Single edits to a nanobody against an Acetobacteraceae monooxygenase

The target was a protein from an Acetobacteraceae bacterium, annotated as an antibiotic biosynthesis monooxygenase, and the binder was a 112-residue nanobody.

Target sequence: MKQLKSRESLSMSETKIFITATITVEPKMFASLEPVLRDCADLSQKEAACLRYEVGADVQKVGRFVLSEIWENEAGFKAHLATAHFKKLGETLKKLSGVLDVIQTTPFSTMP

Starting nanobody: EVQLVESGGGLVQAGGSLRLSCVASGIGSDLFFMAWYRQPPGNERDWVATIIAGFPFYADSVKGRFTVSRDNAKNTLYLQMNSLEPEDTATYYCWDQFKRIWGQGTLVTVSS

In silico complex, binder last:
Amino acid sequence: MKQLKSRESLSMSETKIFITATITVEPKMFASLEPVLRDCADLSQKEAACLRYEVGADVQKVGRFVLSEIWENEAGFKAHLATAHFKKLGETLKKLSGVLDVIQTTPFSTMP
Amino acid sequence: EVQLVESGGGLVQAGGSLRLSCVASGIGSDLFFMAWYRQPPGNERDWVATIIAGFPFYADSVKGRFTVSRDNAKNTLYLQMNSLEPEDTATYYCWDQFKRIWGQGTLVTVSS
Repeated sequence: MKQLKSRESLSMSETKIFITATITVEPKMFASLEPVLRDCADLSQKEAACLRYEVGADVQKVGRFVLSEIWENEAGFKAHLATAHFKKLGETLKKLSGVLDVIQTTPFSTMP
Repeated sequence: EVQLVESGGGLVQAGGSLRLSCVASGIGSDLFFMAWYRQPPGNERDWVATIIAGFPFYADSVKGRFTVSRDNAKNTLYLQMNSLEPEDTATYYCWDQFKRIWGQGTLVTVSS
């Protein structure tokens, strides 16, 4: 077993995972998606590895949602993707012909 | 380290089909969050399809014609391309989101 010691070579699987995602559905599908997405957010926020899970509806584009997520590490994000609430969101998006775009970011820190 | 190798590209007539493969090798490869991109000659890489925990998502331009799938036993990601059009001509790349690695690409040429 190798000793891990540096932030970069050690930490790709142990680094926090920052996700910005967008979901877009036809405006007429907003009412069908919103409760599923709300339930997914509520349950995701209770996952042990979840450091942030926030969802907002675009005030100017009906049917577009933006998700801001932080997960403790890669394993935590993978566990999230295996949950029943994520699977239900995925199935719902397929039924509604929704578009999911997922971007992993490295944050521009402005913290003191 | 994980490596990705695409194959299955070639010359095909419009209306034809091709199946691309992306074989992942190395410790930690699991095909959990994978994507296909393509780069048309002289253009930027464009997103084609993503598979997240078994759920596929597609760019509008390929919906209904392309299918992304995986075979975890062979550690292989597939892109089945049907009803090919000359506009589908590009070098196709697979992408592992967690490992942030690209494959080498496989060229698809669709002739009219």

The site lay where a helical stretch of the target, from about Glu74 to Leu93, meets the strand running from Val99 to Gln104. Residues are numbered sequentially along each chain, not by an antibody scheme. All structures and outcomes here were computed, and none has been tested at the bench. Each variant carried one edit and was compared with the incumbent, the best design up to that point. The first incumbent was the starting nanobody, which the model could not place reliably on the target.

1. The first edit, Phe98→Tyr, added a hydroxyl to a ring in the binder's CDR3 that had no dependable contacts to read. Predicted affinity was lower. The variant's position on the target was also uncertain, so the structure offered no explanation.

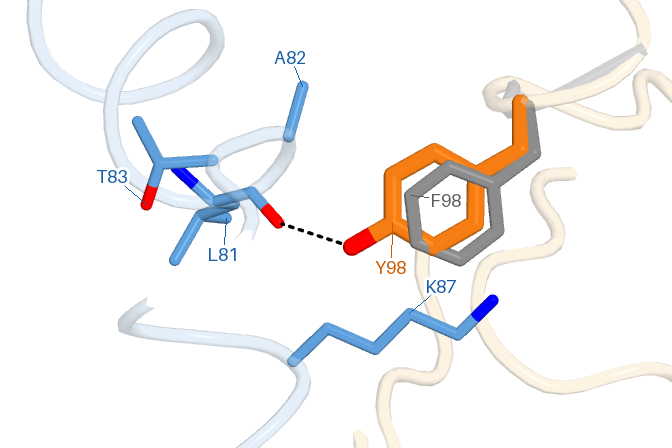
Phe98→Tyr near target Leu81, Ala82, Thr83 and Lys87, with the old binder laid onto the new pose, the old side chain in gray, the new one in orange and target residues in blue. Dashes in these pictures mark polar contacts in a single prediction; the discussion ignores those that don't recur across predictions.

2. Phe33→Asn replaced a CDR1 ring, likewise without assignable partners, with a small polar amide. This variant scored below the starting design. It still had no settled pose, leaving only a hint that polarity was unwelcome here.

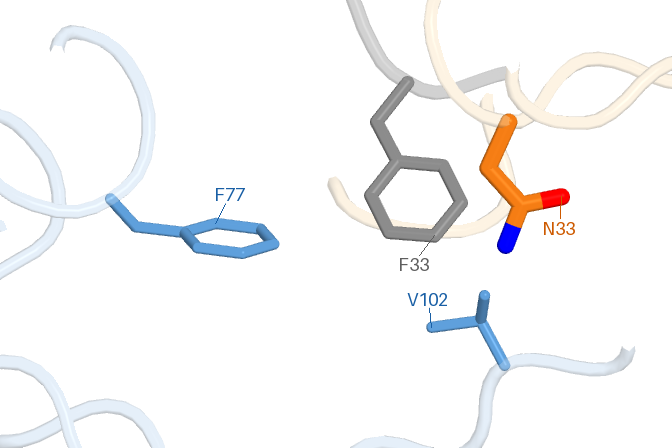
Phe33→Asn, shown with target Phe77 and Val102.

3. At the same position, Phe33→Leu exchanged the ring for a smaller aliphatic side chain. Predicted affinity increased, and the variant became the incumbent. The nanobody now had a defined pose, with Leu33 just grazing target Phe77. So light a contact hardly explained the gain; perhaps leucine kept the spot hydrophobic while letting neighboring loops approach more closely.

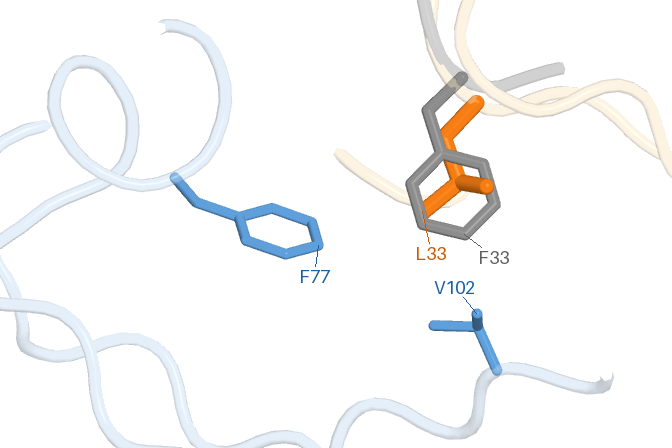
Phe33→Leu, shown with target Phe77 and Val102.

4. In CDR2, Phe57→Tyr modified a ring that lay against target Leu93, Val99 and Leu100. Predicted affinity was essentially unchanged, and the incumbent stayed. Tyrosine rested on the same residues, suggesting that the hydroxyl found room but added little.

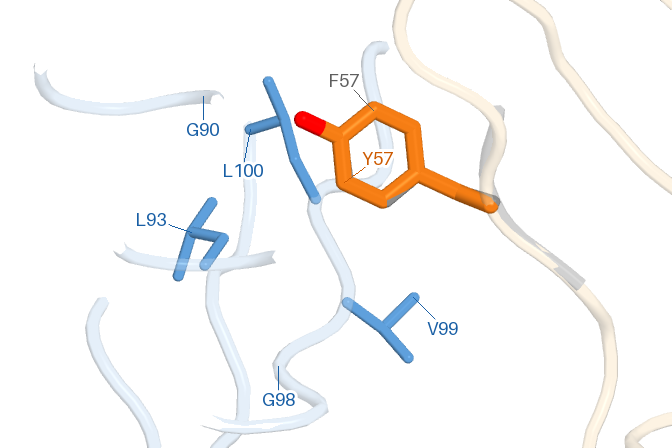
Phe57→Tyr, shown with target Gly90, Leu93, Gly98, Val99 and Leu100.

5. Phe55→Lys put a positive charge in place of the CDR2 ring that covered target Phe86, Lys87, Gly90 and Glu91. The variant was predicted to bind much worse, and its pose became uncertain. Glycine leaves an open spot on a helix that a flat ring can cover well. Lysine probably could not reproduce that fit, and any attraction to Glu91 may have been offset by Lys87.

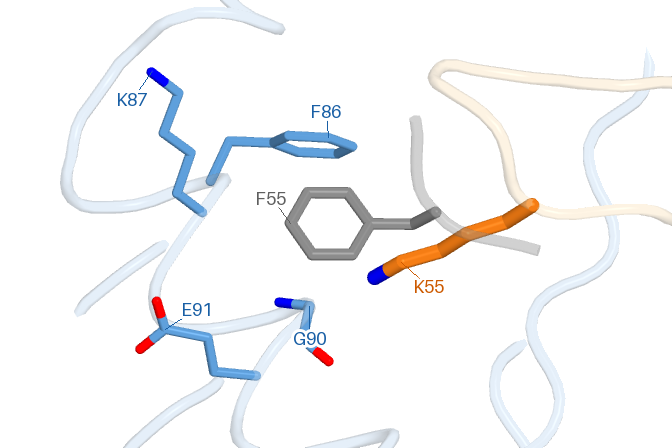
Phe55→Lys, shown with target Phe86, Lys87, Gly90 and Glu91.

6. Phe57→Arg brought a long, charged side chain to the ring's place on target Leu93, Val99 and Leu100. Predicted affinity fell sharply. No reliable pose remained, plausibly because this nonpolar patch could not repay the cost of stripping water from a guanidinium group.

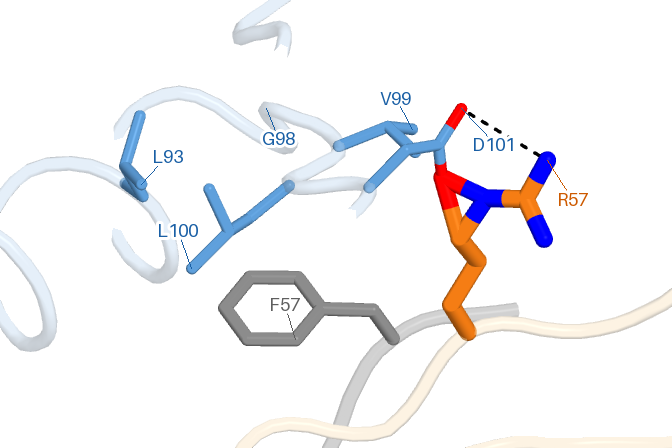
Phe57→Arg, shown with target Leu93, Gly98, Val99, Leu100 and Asp101.

7. Lys99→Tyr changed a CDR3 residue that only brushed target Glu74. The result scored below the incumbent and could no longer be placed with confidence. The lysine may have helped through charge attraction despite its slight contact, or the bulkier ring may have disturbed the loop.

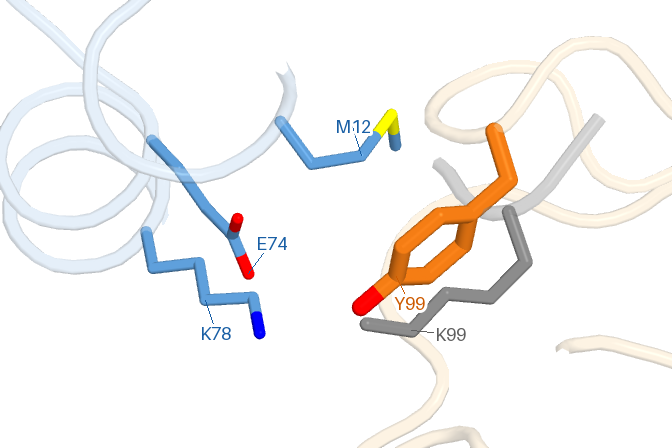
Lys99→Tyr, shown with target Met12, Glu74 and Lys78.

8. Phe57→Ser cut the side chain on target Leu93, Val99 and Leu100 down to a small polar one. Predicted affinity decreased, and the pose was again unresolved. Serine was presumably too short to cover the patch that either aromatic ring had covered.

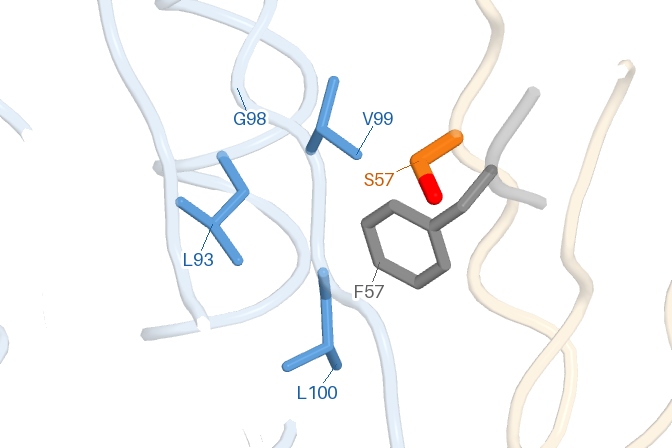
Phe57→Ser, shown with target Leu93, Gly98, Val99 and Leu100.

9. In CDR3, Gln97→Phe replaced an amide that made only glancing contact with target Val102, Ile103 and Gln104. Predicted affinity was much higher, and this variant took over as incumbent, carrying Leu33 with it. Phe97 packed against all those residues and reached target Ile19, while its backbone hydrogen-bonded to Gln104. Binder Arg100 gained a hydrogen bond to Gln104 as well. The ring seemed to fill a hydrophobic space over the strands that glutamine had left largely empty.

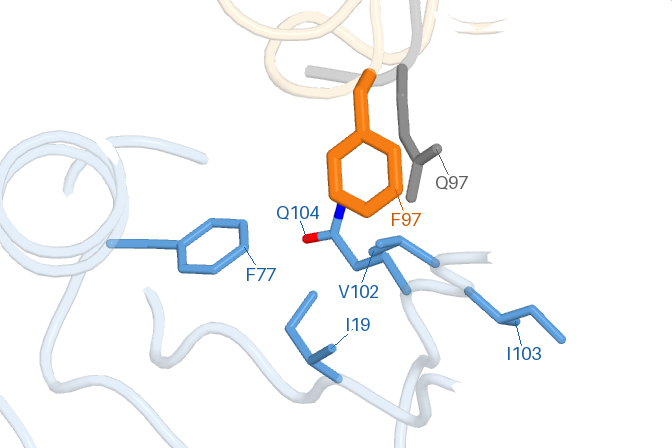
Gln97→Phe, shown with target Ile19, Phe77, Val102, Ile103 and Gln104.

10. Phe97→Val substituted a short, branched side chain for the ring on target Ile19, Val102, Ile103 and Gln104. It scored far below the incumbent. The backbone hydrogen bond to Gln104 survived, but the side-chain packing was gone. Elsewhere, binder Ile52 picked up target Val102, and binder Arg100 switched its hydrogen bond from Gln104 to Thr106. Valine apparently lacked the reach, and the backbone bond could not compensate.

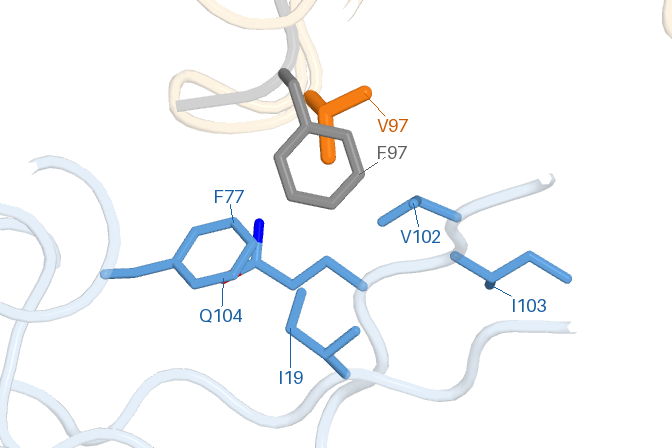
Phe97→Val, shown with target Ile19, Phe77, Val102, Ile103 and Gln104.

11. Phe57→Leu offered target Leu93, Val99 and Leu100 an aliphatic partner in place of the ring. The variant was predicted to bind far worse and had no trustworthy pose. Since tyrosine had been tolerated, the patch appeared to need a broad aromatic face rather than hydrophobicity alone. The contacts did not explain why leucine cost more than serine.

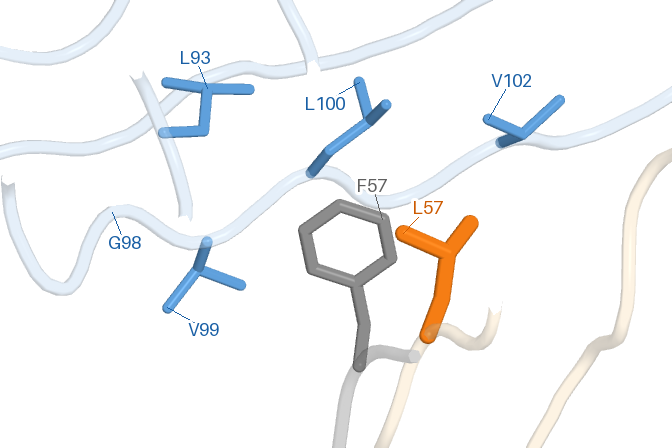
Phe57→Leu, shown with target Leu93, Gly98, Val99, Leu100 and Val102.

12. Leu33→Ile moved the branch point of the CDR1 side chain that grazed target Phe77. Predicted affinity was higher, so Ile33 joined Phe97 in a new incumbent. Isoleucine packed against target Leu81, and binder Ile52 gained contact with Val102 while leaving Phe86. Binder Ala53 came away from Leu81, and binder Lys99 lost a salt bridge with target Glu74. The improved hydrophobic fit seemed to outweigh those losses, with a compact, β-branched shape suiting the spot.

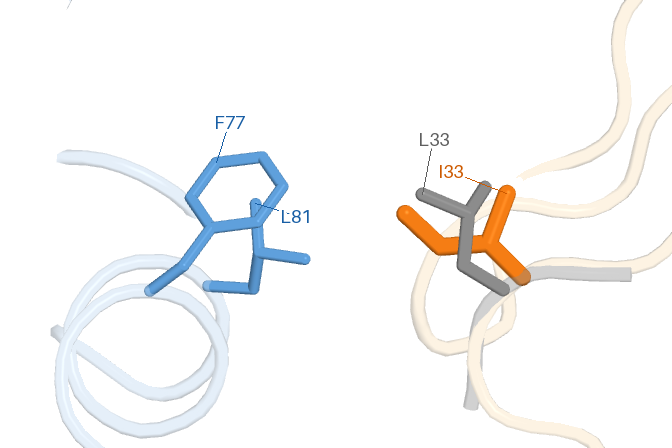
Leu33→Ile, shown with target Phe77 and Leu81.

13. Phe97→Asn placed a short amide where the ring now touched target Phe77 as well as Ile19, Val102, Ile103 and Gln104. Predicted affinity decreased steeply. Asparagine merely skimmed Val102 and Gln104, without the backbone hydrogen bond. Binder Ile52 lost its contact with target Leu81, and binder Arg100 again traded Gln104 for Thr106. Like glutamine, asparagine looked a poor match for this nonpolar space.

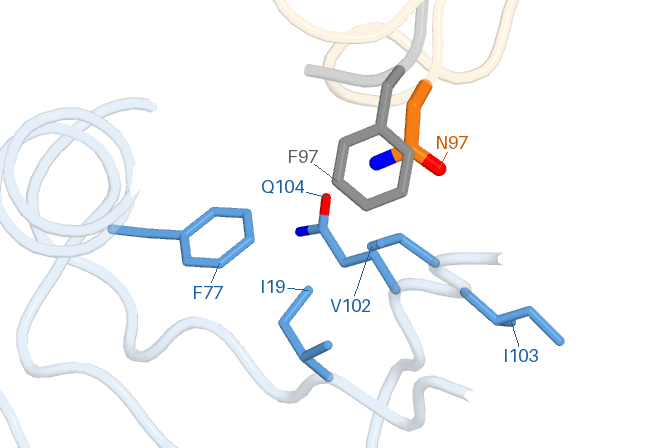
Phe97→Asn, shown with target Ile19, Phe77, Val102, Ile103 and Gln104.

14. Phe97→Tyr added a hydroxyl to that same ring, seated among target Ile19, Phe77, Val102, Ile103 and Gln104. This variant was predicted to bind much worse. Tyrosine kept only the packing on Val102 and lost the backbone hydrogen bond. In contrast to position 57, there was probably no room or polar partner for the hydroxyl, which would have displaced the ring.

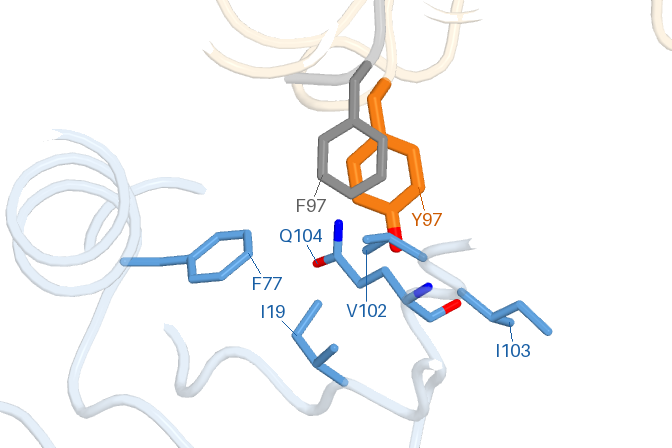
Phe97→Tyr, shown with target Ile19, Phe77, Val102, Ile103 and Gln104.

15. Phe98→Tyr was repeated in the current incumbent, where the ring lay against target Glu74, Phe77 and Lys78. It scored well below the incumbent. Tyrosine kept the same partners, although binder Ile52 lost contact with target Leu81. The hydroxyl may have nudged the binder, but the contacts did not account for so large a drop.

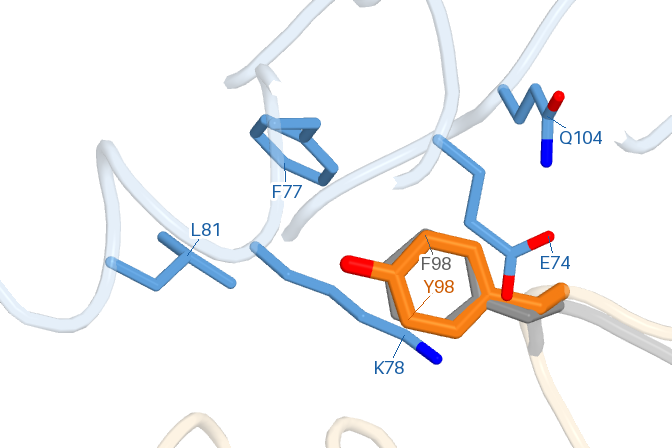
Phe98→Tyr, shown with target Glu74, Phe77, Lys78, Leu81 and Gln104.

16. Arg100→Asn shortened and neutralized a CDR3 residue that packed on target Met12 and hydrogen-bonded to Gln104. Predicted affinity held about level, and the incumbent was kept. Asparagine made no lasting contact with the target, and the backbone hydrogen bond from binder Phe97 to Gln104 also disappeared. These interactions therefore seemed to contribute little on balance.

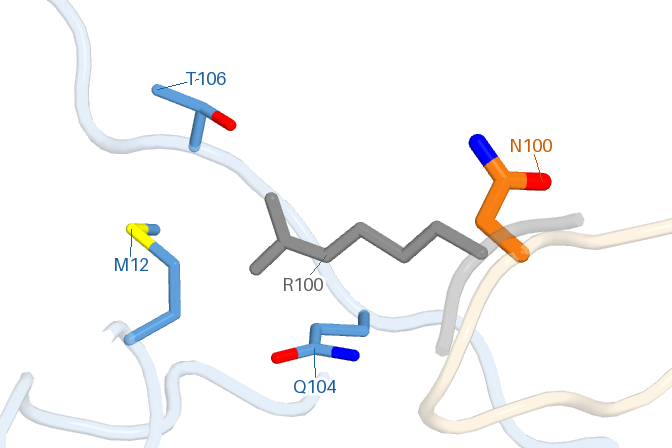
Arg100→Asn, shown with target Met12, Gln104 and Thr106.

The best design overall was variant 12, which differed from the start by Phe33→Ile and Gln97→Phe. It was predicted to bind far better than the starting nanobody, and its interface was modelled with confidence.

Final nanobody: EVQLVESGGGLVQAGGSLRLSCVASGIGSDLFIMAWYRQPPGNERDWVATIIAGFPFYADSVKGRFTVSRDNAKNTLYLQMNSLEPEDTATYYCWDFFKRIWGQGTLVTVSS

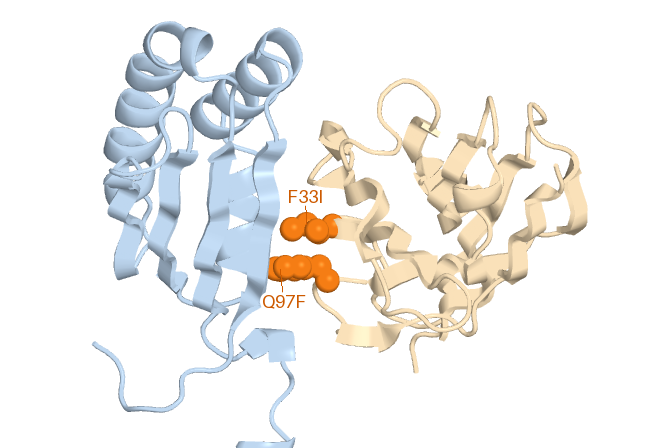
The final complex, with the target in pale blue, the binder in pale orange and the side chains that differ from the start as orange spheres.

Against this target, the predictions favored a largely hydrophobic interface built on aromatic rings. Binder position 97 needed phenylalanine to pack among target Ile19, Phe77 and Val102 through Gln104. Position 57 needed an aromatic ring, either phenylalanine or tyrosine, on target Leu93, Val99 and Leu100. Phenylalanine was also preferred at 55, over the target helix around Gly90, and at 98, against target Glu74, Phe77 and Lys78, though only one alternative was tried at each. Position 33 did best with a medium-sized aliphatic residue, especially isoleucine against target Leu81.

Binder Phe32, Trp47 and Ile52 added packing, and binder Asp30 formed a salt bridge with target Lys78 while sitting near the like charge of Glu74, but none of these was varied. Position 100 tolerated asparagine, whereas lysine was preferred to tyrosine at 99. The predictions argued against a charge in place of the ring at 55 or 57, smaller side chains at 57 or 97, a polar amide at 33, and an added hydroxyl at 97 or 98.